Scientist: An arginine stands out on one helix of our target, the addiction module toxin RelE from unclassified Candidatus Omnitrophota. The target sequence is: MAEYAAYYFQTEGGRAPVEEFINGLDPAAQRKFFFKRSLLEEFGPRLPQPHAKRLEENLYELRFETHAGQIRAFYCFDGKRIILVHAMKKKTQKLPAQEFALAVQRKNTYLAHKG

The starting minibinder, 80 residues long, is: MSEEDRKDIEEIKKMAENAIKDLREGKATLEEHLKGDREYTELLIRIIDRPVSEELQELLSEFEKLQIKALREALEKMEQ

Computed backbone of the complex, before any changes:
């Protein structure tokens, strides 16, 4: 039984941006994501590099390769809940500041409202 | 069943056998888990444009579970 459970961040309007991003991937990339999510749910903060990387206090990056390139999914913890706040395809070696800021903003929004 | 499907099934079975052997012998390491992860990715890429038979779907799921067990053993060893 997995120790953690992953949830998608929802905007005020009820959209789930990470879910939308994943639904737009090809089936093989989707299967890869769901497997990586199961690793994250099983191991939580113990999931090691290169699967996961800590970016700052309570903000992490899940990384995986697909035929279309590397996917990065950002998440935070709320107890045993894992909140997936942002996802993107890697286009450059550096994480664009705008993508990082969006992940941080959504984490802070979620934690302020818990929901 | 196509010849491509048969080869994919044989490959995933061999991958699973290697993972099972590593677990039985206490040799599941992070390095071996990551090798299995790369092999899994390569297989998924190869089948991206083909229907996946029920047998292959089941074998992929079984391998995914073995990979979880392998990573758990690897992490437990690192904590000892």
């Amino acid at each position: 039984m997995a120790e953690y459970a992953a949830y998608y961040f929802q905007t005020e309007g009820g959209r789930a941006p990470v879910e939308e991003f994943i639904n737009g991937l090809d089936p093989a990339a989707q299967r890869k994501f769901f497997f990586k999510r199961s690793l994250l749910e099983e191991f939580g903060p113990r999931l090691p590099q290169p699967h996961a990387k800590r970016l700052e206090e309570n903000l992490y990056e899940l990384r995986f390769e697909t035929h279309a390139g590397q996917i990065r999914a950002f998440y935070c913890f709320d107890g045993k809940r894992i909140i997936l706040v942002h996802a993107m395809k890697k286009k450059t070696q550096k994480l664009p500041a705008q993508e990082f800021a969006l992940a941080v903003q959504r984490k802070n929004t979620y934690l302020a409202h818990k929901g | 069943m196509s010849e491509e499907d048969r080869k994919d099934i044989e490959e995933i079975k061999k991958m699973a056998e290697n993972a099972i052997k590593d677990l039985r012998e206490g040799k599941a390491t992070l390095e071996e888990h990551l090798k299995g992860d790369r092999e899994y990715t390569e297989l998924l890429i190869r089948i991206i444009d083909r229907p996946v038979s029920e047998e292959l779907q089941e074998l992929l799921s079984e391998f995914e579970k073995l990979q979880i067990k392998a990573l758990r053993e690897a992490l437990e060893k690192m904590e000892q």

How do they meet?

Colleague: The binder's second and third helices surround that arginine, R31, and cover the target's F35 and F43. All structures and effects here come from computed predictions of the interface, compared with one another, and none is measured.

Scientist: The first round changes the binder's second helix, with L to F at position 34 and D to E at position 37. What happens?

Colleague: Predicted binding is weaker, so the start remains the running best. F34 still rests on target P50, E37 keeps the salt bridge to target K36, and both now reach target H51. These contacts don't explain the decline.

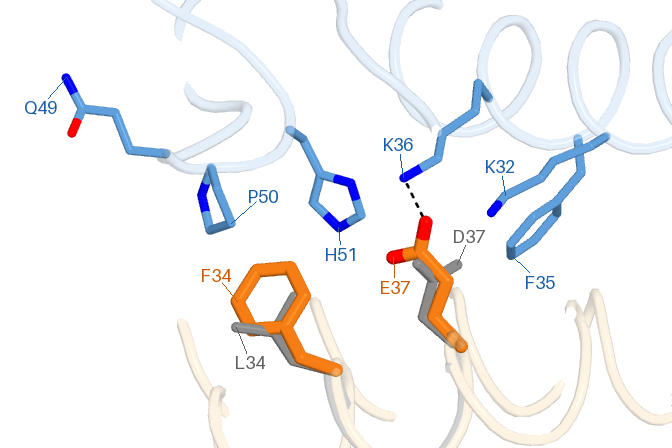
Changes D to E at 37 and L to F at 34 near target K36, P50 and H51, with old side chains gray, new ones orange and target residues blue. Each close-up shows one of several predicted models, with close polar atoms joined by dashes; the text follows the consensus of the predictions, so the two can differ.

Scientist: What about I to F at position 68, R to Q at position 72 and L to V at position 75, on the third helix?

Colleague: That design is much less likely to bind, by the model. The original residues all lie against target F43, and R72 pairs with target E42. None of the replacements holds a lasting contact, suggesting that this patch depends on fit, charge or both.

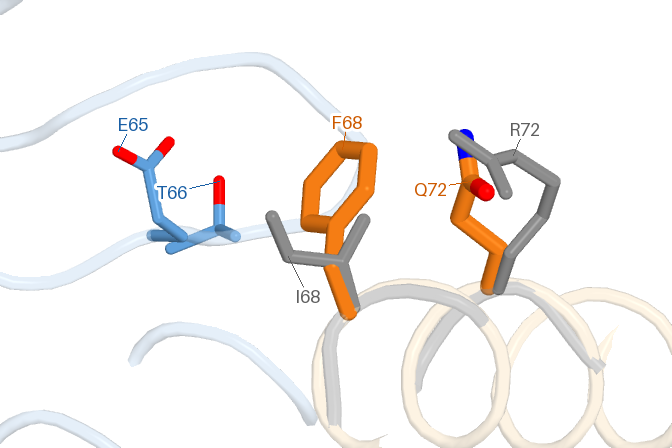
Changes I to F at 68 and R to Q at 72, with the old binder superimposed on the new pose and target E65 and T66 drawn.

Scientist: And D to E at position 37 with I to G at position 48, in the loop after the second helix?

Colleague: Predicted binding is stronger, and this becomes the running best. E37 trades the salt bridge with target K36 for packing on F35 and H51. Glycine only grazes target D26, A28 and H67, where isoleucine rested. Binder T41 and I45 gain target E65 and T66 respectively, while Y40 loses its hydrogen bond to R31. Trimming the loop may let the helix settle differently, but neither change is isolated.

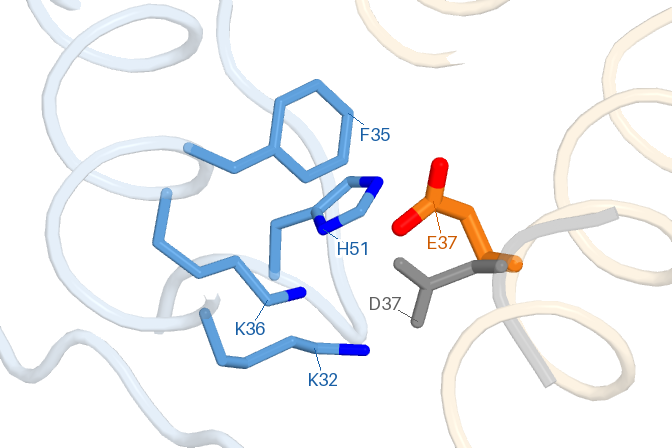
Change D to E at 37, near target K32, F35, K36 and H51.

Scientist: From there, how about L to Q at position 34, E to Y at position 64 and R to K at position 72?

Colleague: Binding becomes far less likely, by the model, which finds no reliable placement for the binder. Previously L34 touched target P50, while E64 and R72 formed salt bridges with target R31 and E42. Removing the negative charge beside R31 is one plausible cause.

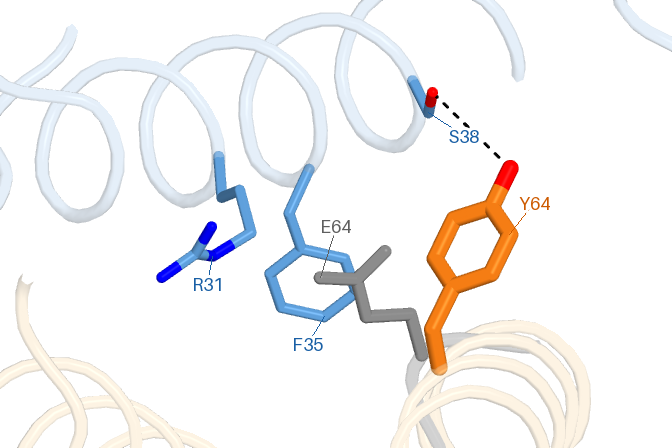
Change E to Y at 64, near target R31, F35 and S38.

Scientist: What comes of L to S at position 34, D to N at position 49 and L to F at position 71?

Colleague: The model rates it far less likely to bind and cannot dock it with confidence. The leucines covered target P50, F43 and P48, whereas loop residue D49 only brushed D26 and P27. Disturbed hydrophobic packing seems the likelier explanation.

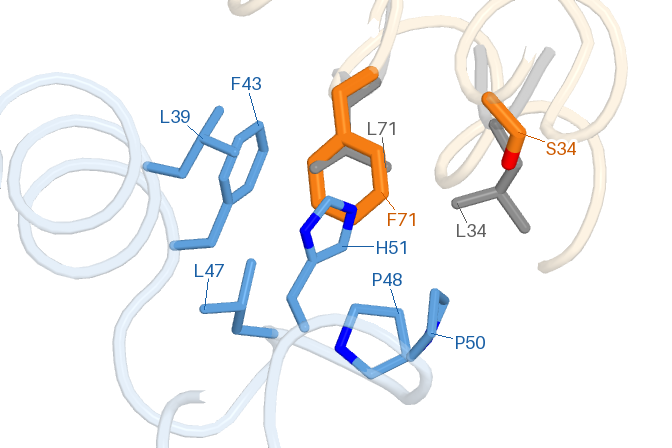
Changes L to F at 71 and L to S at 34, near target F43, P48 and P50.

Scientist: Suppose the second helix takes L to Y at position 34, E to F at position 37 and L to Q at position 44.

Colleague: Predicted binding is much weaker. Y34 adds a hydrogen bond to the target's Q49 backbone, and F37 spreads onto K32 and K36, though it cannot balance their charges. Q44 gives up leucine's packing on target R31 and K32, which may outweigh the gains.

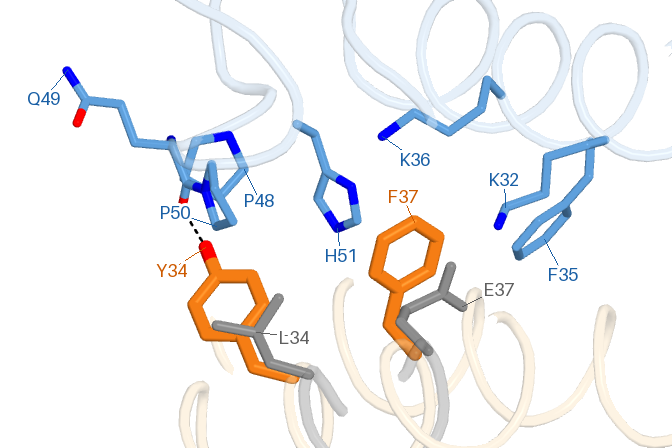
Changes E to F at 37 and L to Y at 34, near target K32, K36, Q49 and P50.

Scientist: How do L to I at position 43, Q to N at position 57 and S to T at position 61 fare?

Colleague: They strengthen predicted binding, and all join the running best. On the third helix, N57 hydrogen-bonds to target R31, which glutamine scarcely reached, and T61 preserves serine's bond to it. Position 43 has no stable target contact either way. Binder Y40 gains target K32, and L44 and I47 gain A28, while E37 leaves F35. The added partner for arginine may help, though the credit belongs to the set.

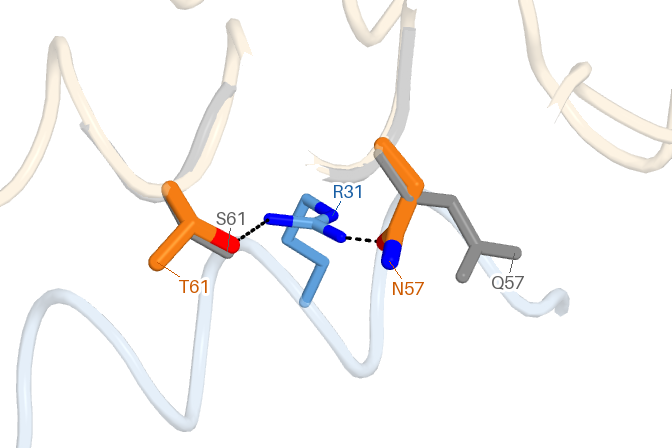
Changes S to T at 61 and Q to N at 57, beside target R31.

Scientist: What about E to L at position 37 and L to Y at position 44?

Colleague: Expected binding is far weaker. In the running best, E37 now forms salt bridges with target K32 and K36, but leucine keeps only the H51 contact. Y44 hydrogen-bonds to target R31 yet leaves K32, and a backbone bond between binder G48 and target A28 disappears. Lost charge pairing and extra bulk could both contribute.

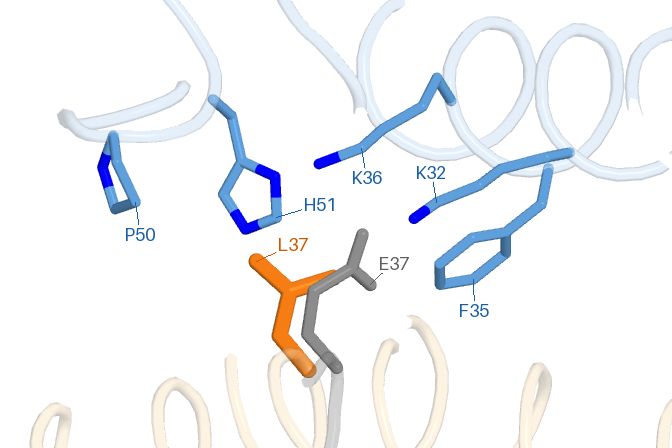
Change E to L at 37, near target K32, K36 and H51.

Scientist: And Y to F at position 40, I to V at position 47 and R to K at position 72?

Colleague: Predicted binding weakens. F40 stays on target F35 but loses K32, while V47 still touches A28 and K72 retains E42 and F43. The tyrosine hydroxyl may matter, although this round cannot single it out.

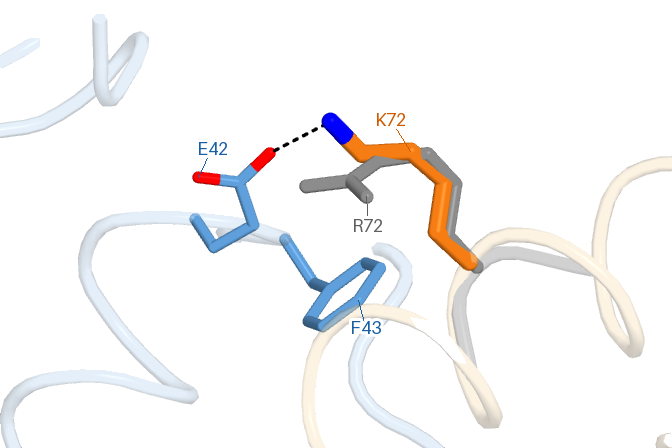
Change R to K at 72, beside target E42 and F43.

Scientist: What follows from G to Q at position 48 and E to M at position 79, near the end of the third helix?

Colleague: Modelled binding is weaker. Q48 hydrogen-bonds to target H67 but loses the backbone bond to A28. Uncharged M79 cannot replace the salt bridge to target R46, and binder E37 loses its bridge to K32. The new bond apparently doesn't compensate.

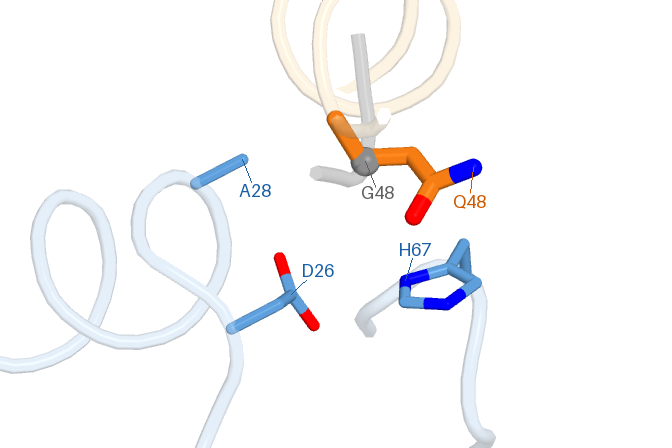
Change G to Q at 48, near target D26, A28 and H67.

Scientist: How about L to W at position 44 with E to F at position 64?

Colleague: By the model, this is much less likely to bind, and no trustworthy arrangement emerges. L44 fitted against target A28, R31 and K32, and E64 paired with R31. Large rings may crowd the arginine while depriving it of an opposite charge.

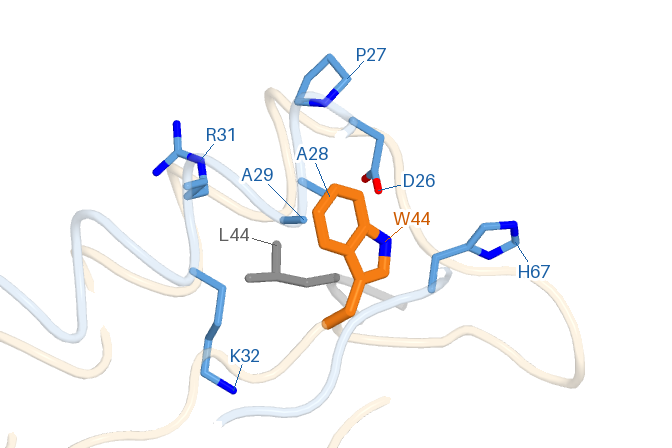
Change L to W at 44, with the variant overlaid on the earlier pose near target A28, R31 and K32.

Scientist: Take Y to F at position 40, T to Y at position 41 and T to W at position 61.

Colleague: Predicted binding drops sharply. Y41 finds the backbone of target H67 but loses threonine's hydrogen bond to K32. F40 leaves target K32 and F35, and W61 merely skims R31 where threonine bonded to it. The small hydroxyl side chains may simply fit better.

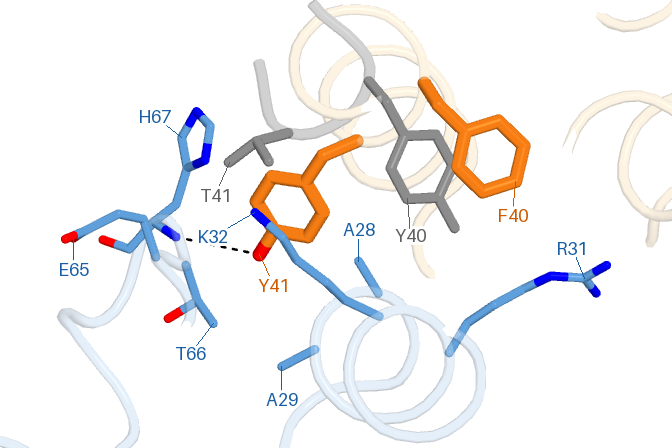
Changes T to Y at 41 and Y to F at 40, near target R31, K32, T66 and H67.

Scientist: What of L to A at position 44, L to I at position 60 and L to M at position 75?

Colleague: Binding is predicted to be much weaker. I60 still meets target R31, and M75 keeps F43 and R46 but loses P48. Alanine seems too short to fill leucine's place against target A28, R31 and K32, and the loop's backbone bond to A28 also goes.

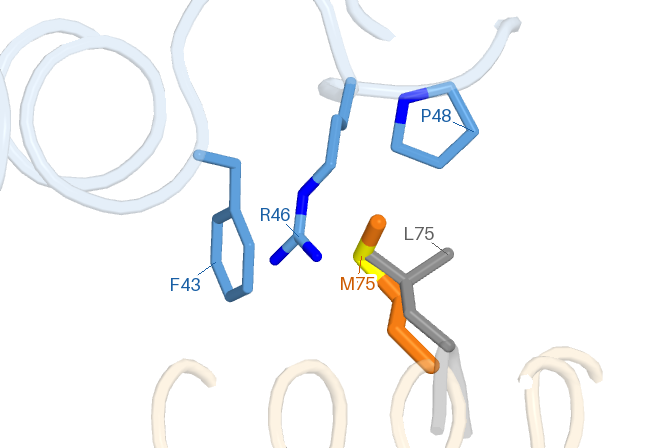
Change L to M at 75, near target F43, R46 and P48.

Scientist: And D to E at position 49 with E to D at position 64?

Colleague: Computed binding is far weaker. Both charges are preserved, yet neither new residue keeps a stable contact. D49 hardly engaged the target anyway, but E64 reached R31 and F35. That suggests position 64 needs glutamate's length as well as its charge.

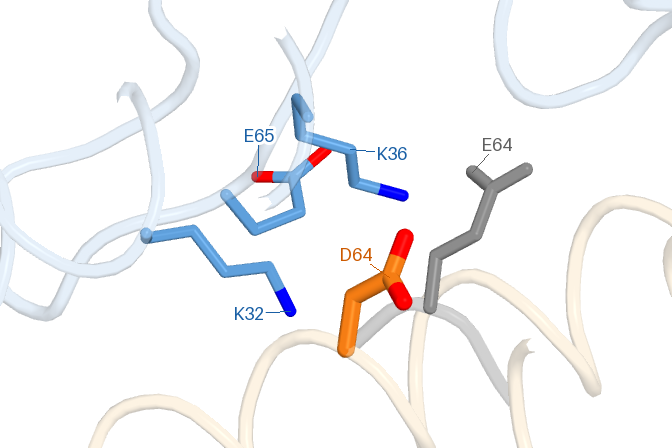
Change E to D at 64, with the old binder superimposed on the new pose and target K32, K36 and E65 drawn.

Scientist: What happens with T to Y at position 41 and L to F at position 71?

Colleague: Predicted binding is much weaker. F71 keeps target F43 and P48 and adds L39, L47 and H51. However, Y41 replaces a hydrogen bond to target K32 with packing, and binder E37 and Y40 lose their hold on that lysine. Broader contact may not make up for disrupted polar pairing.

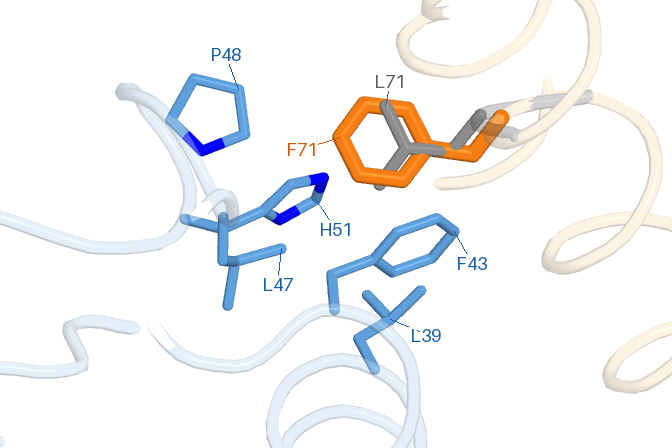
Change L to F at 71, among target L39, F43, L47, P48 and H51.

Scientist: How about L to A at position 44 and L to V at position 60?

Colleague: Expected binding weakens greatly. V60 stays against target R31, but A44 only brushes K32, and binder I47 and G48 lose target A28. As in the earlier alanine round, L44 appears to support its neighbours' contacts.

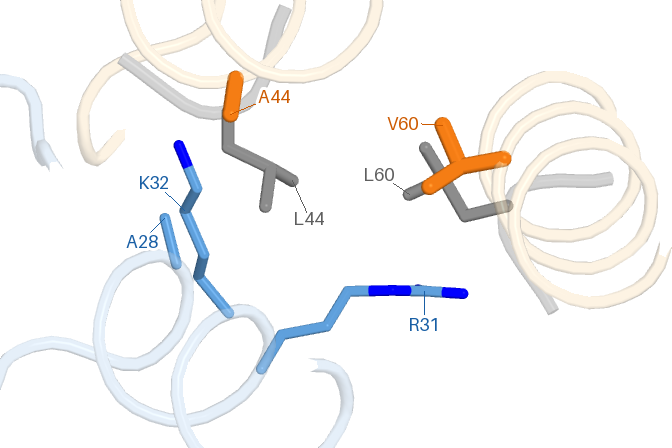
Changes L to A at 44 and L to V at 60, near target A28, R31 and K32.

Scientist: And T to R at position 41 with G to H at position 48?

Colleague: Predicted binding is about the same, so the running best stays. R41 keeps target E65 but loses the hydrogen bond to K32. H48 preserves the backbone bond to target A28 and leans on H67, so that bond doesn't require glycine. A gain and a loss might be cancelling.

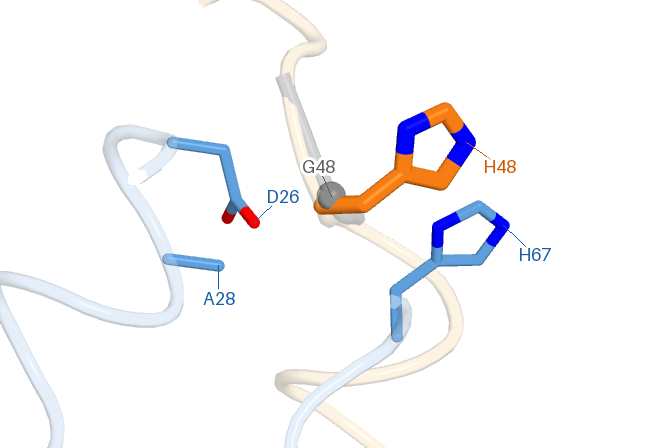
Change G to H at 48, near target D26, A28 and H67.

Scientist: What about H to T at position 33, L to E at position 44 and E to L at position 64?

Colleague: It is far less likely to bind, by the model, with no dependable binding position. The changes remove the histidine that bonded to target H51, put a charge where leucine packed, and take away R31's acidic partner. Any of these could be responsible.

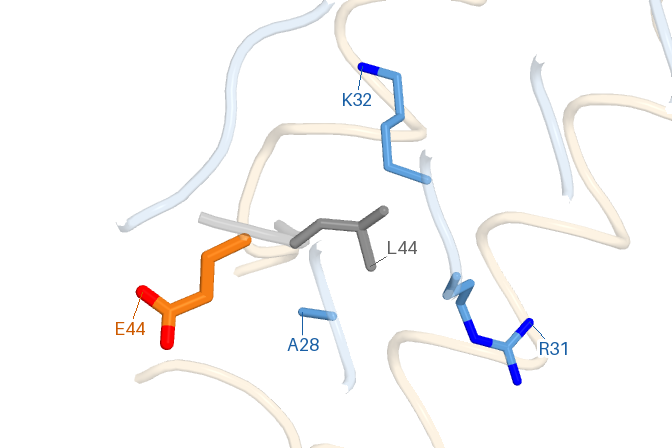
Change L to E at 44, with the variant overlaid on the earlier pose near target A28, R31 and K32.

Scientist: Which design is best overall?

Colleague: The one from round seven, with far stronger predicted binding than the start. It carries D to E at position 37, L to I at position 43, I to G at position 48, Q to N at position 57 and S to T at position 61. Its sequence is: MSEEDRKDIEEIKKMAENAIKDLREGKATLEEHLKGEREYTEILIRIGDRPVSEELNELLTEFEKLQIKALREALEKMEQ

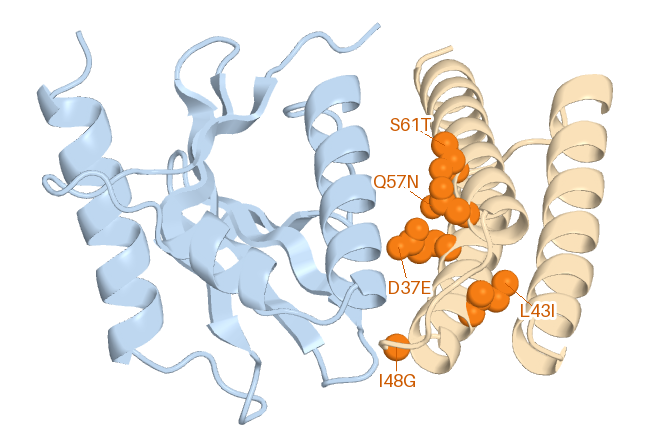
The whole final complex, with the target pale blue, the binder pale orange and side chains that differ from the start as orange spheres.

Scientist: So what does this target want from a binder?

Colleague: The predictions favor surrounding target R31 with glutamate at binder position 64, compact hydrogen-bonding residues at 57 and 61, and leucines at 44 and 60. Around target K32, F35 and K36, they favor glutamate at 37, tyrosine at 40 and threonine at 41, with a loop whose backbone at 48 can reach A28. Aliphatic side chains at 34, 68, 71 and 75 cover the target's P50, F43 and P48, flanked by binder R72 and E79 pairing with target E42 and R46.

They disfavor replacing L44 or E64, putting aromatic rings in place of the interface leucines, and giving up salt bridges for extra packing. Because every round combines changes, each preference at a single position remains an inference.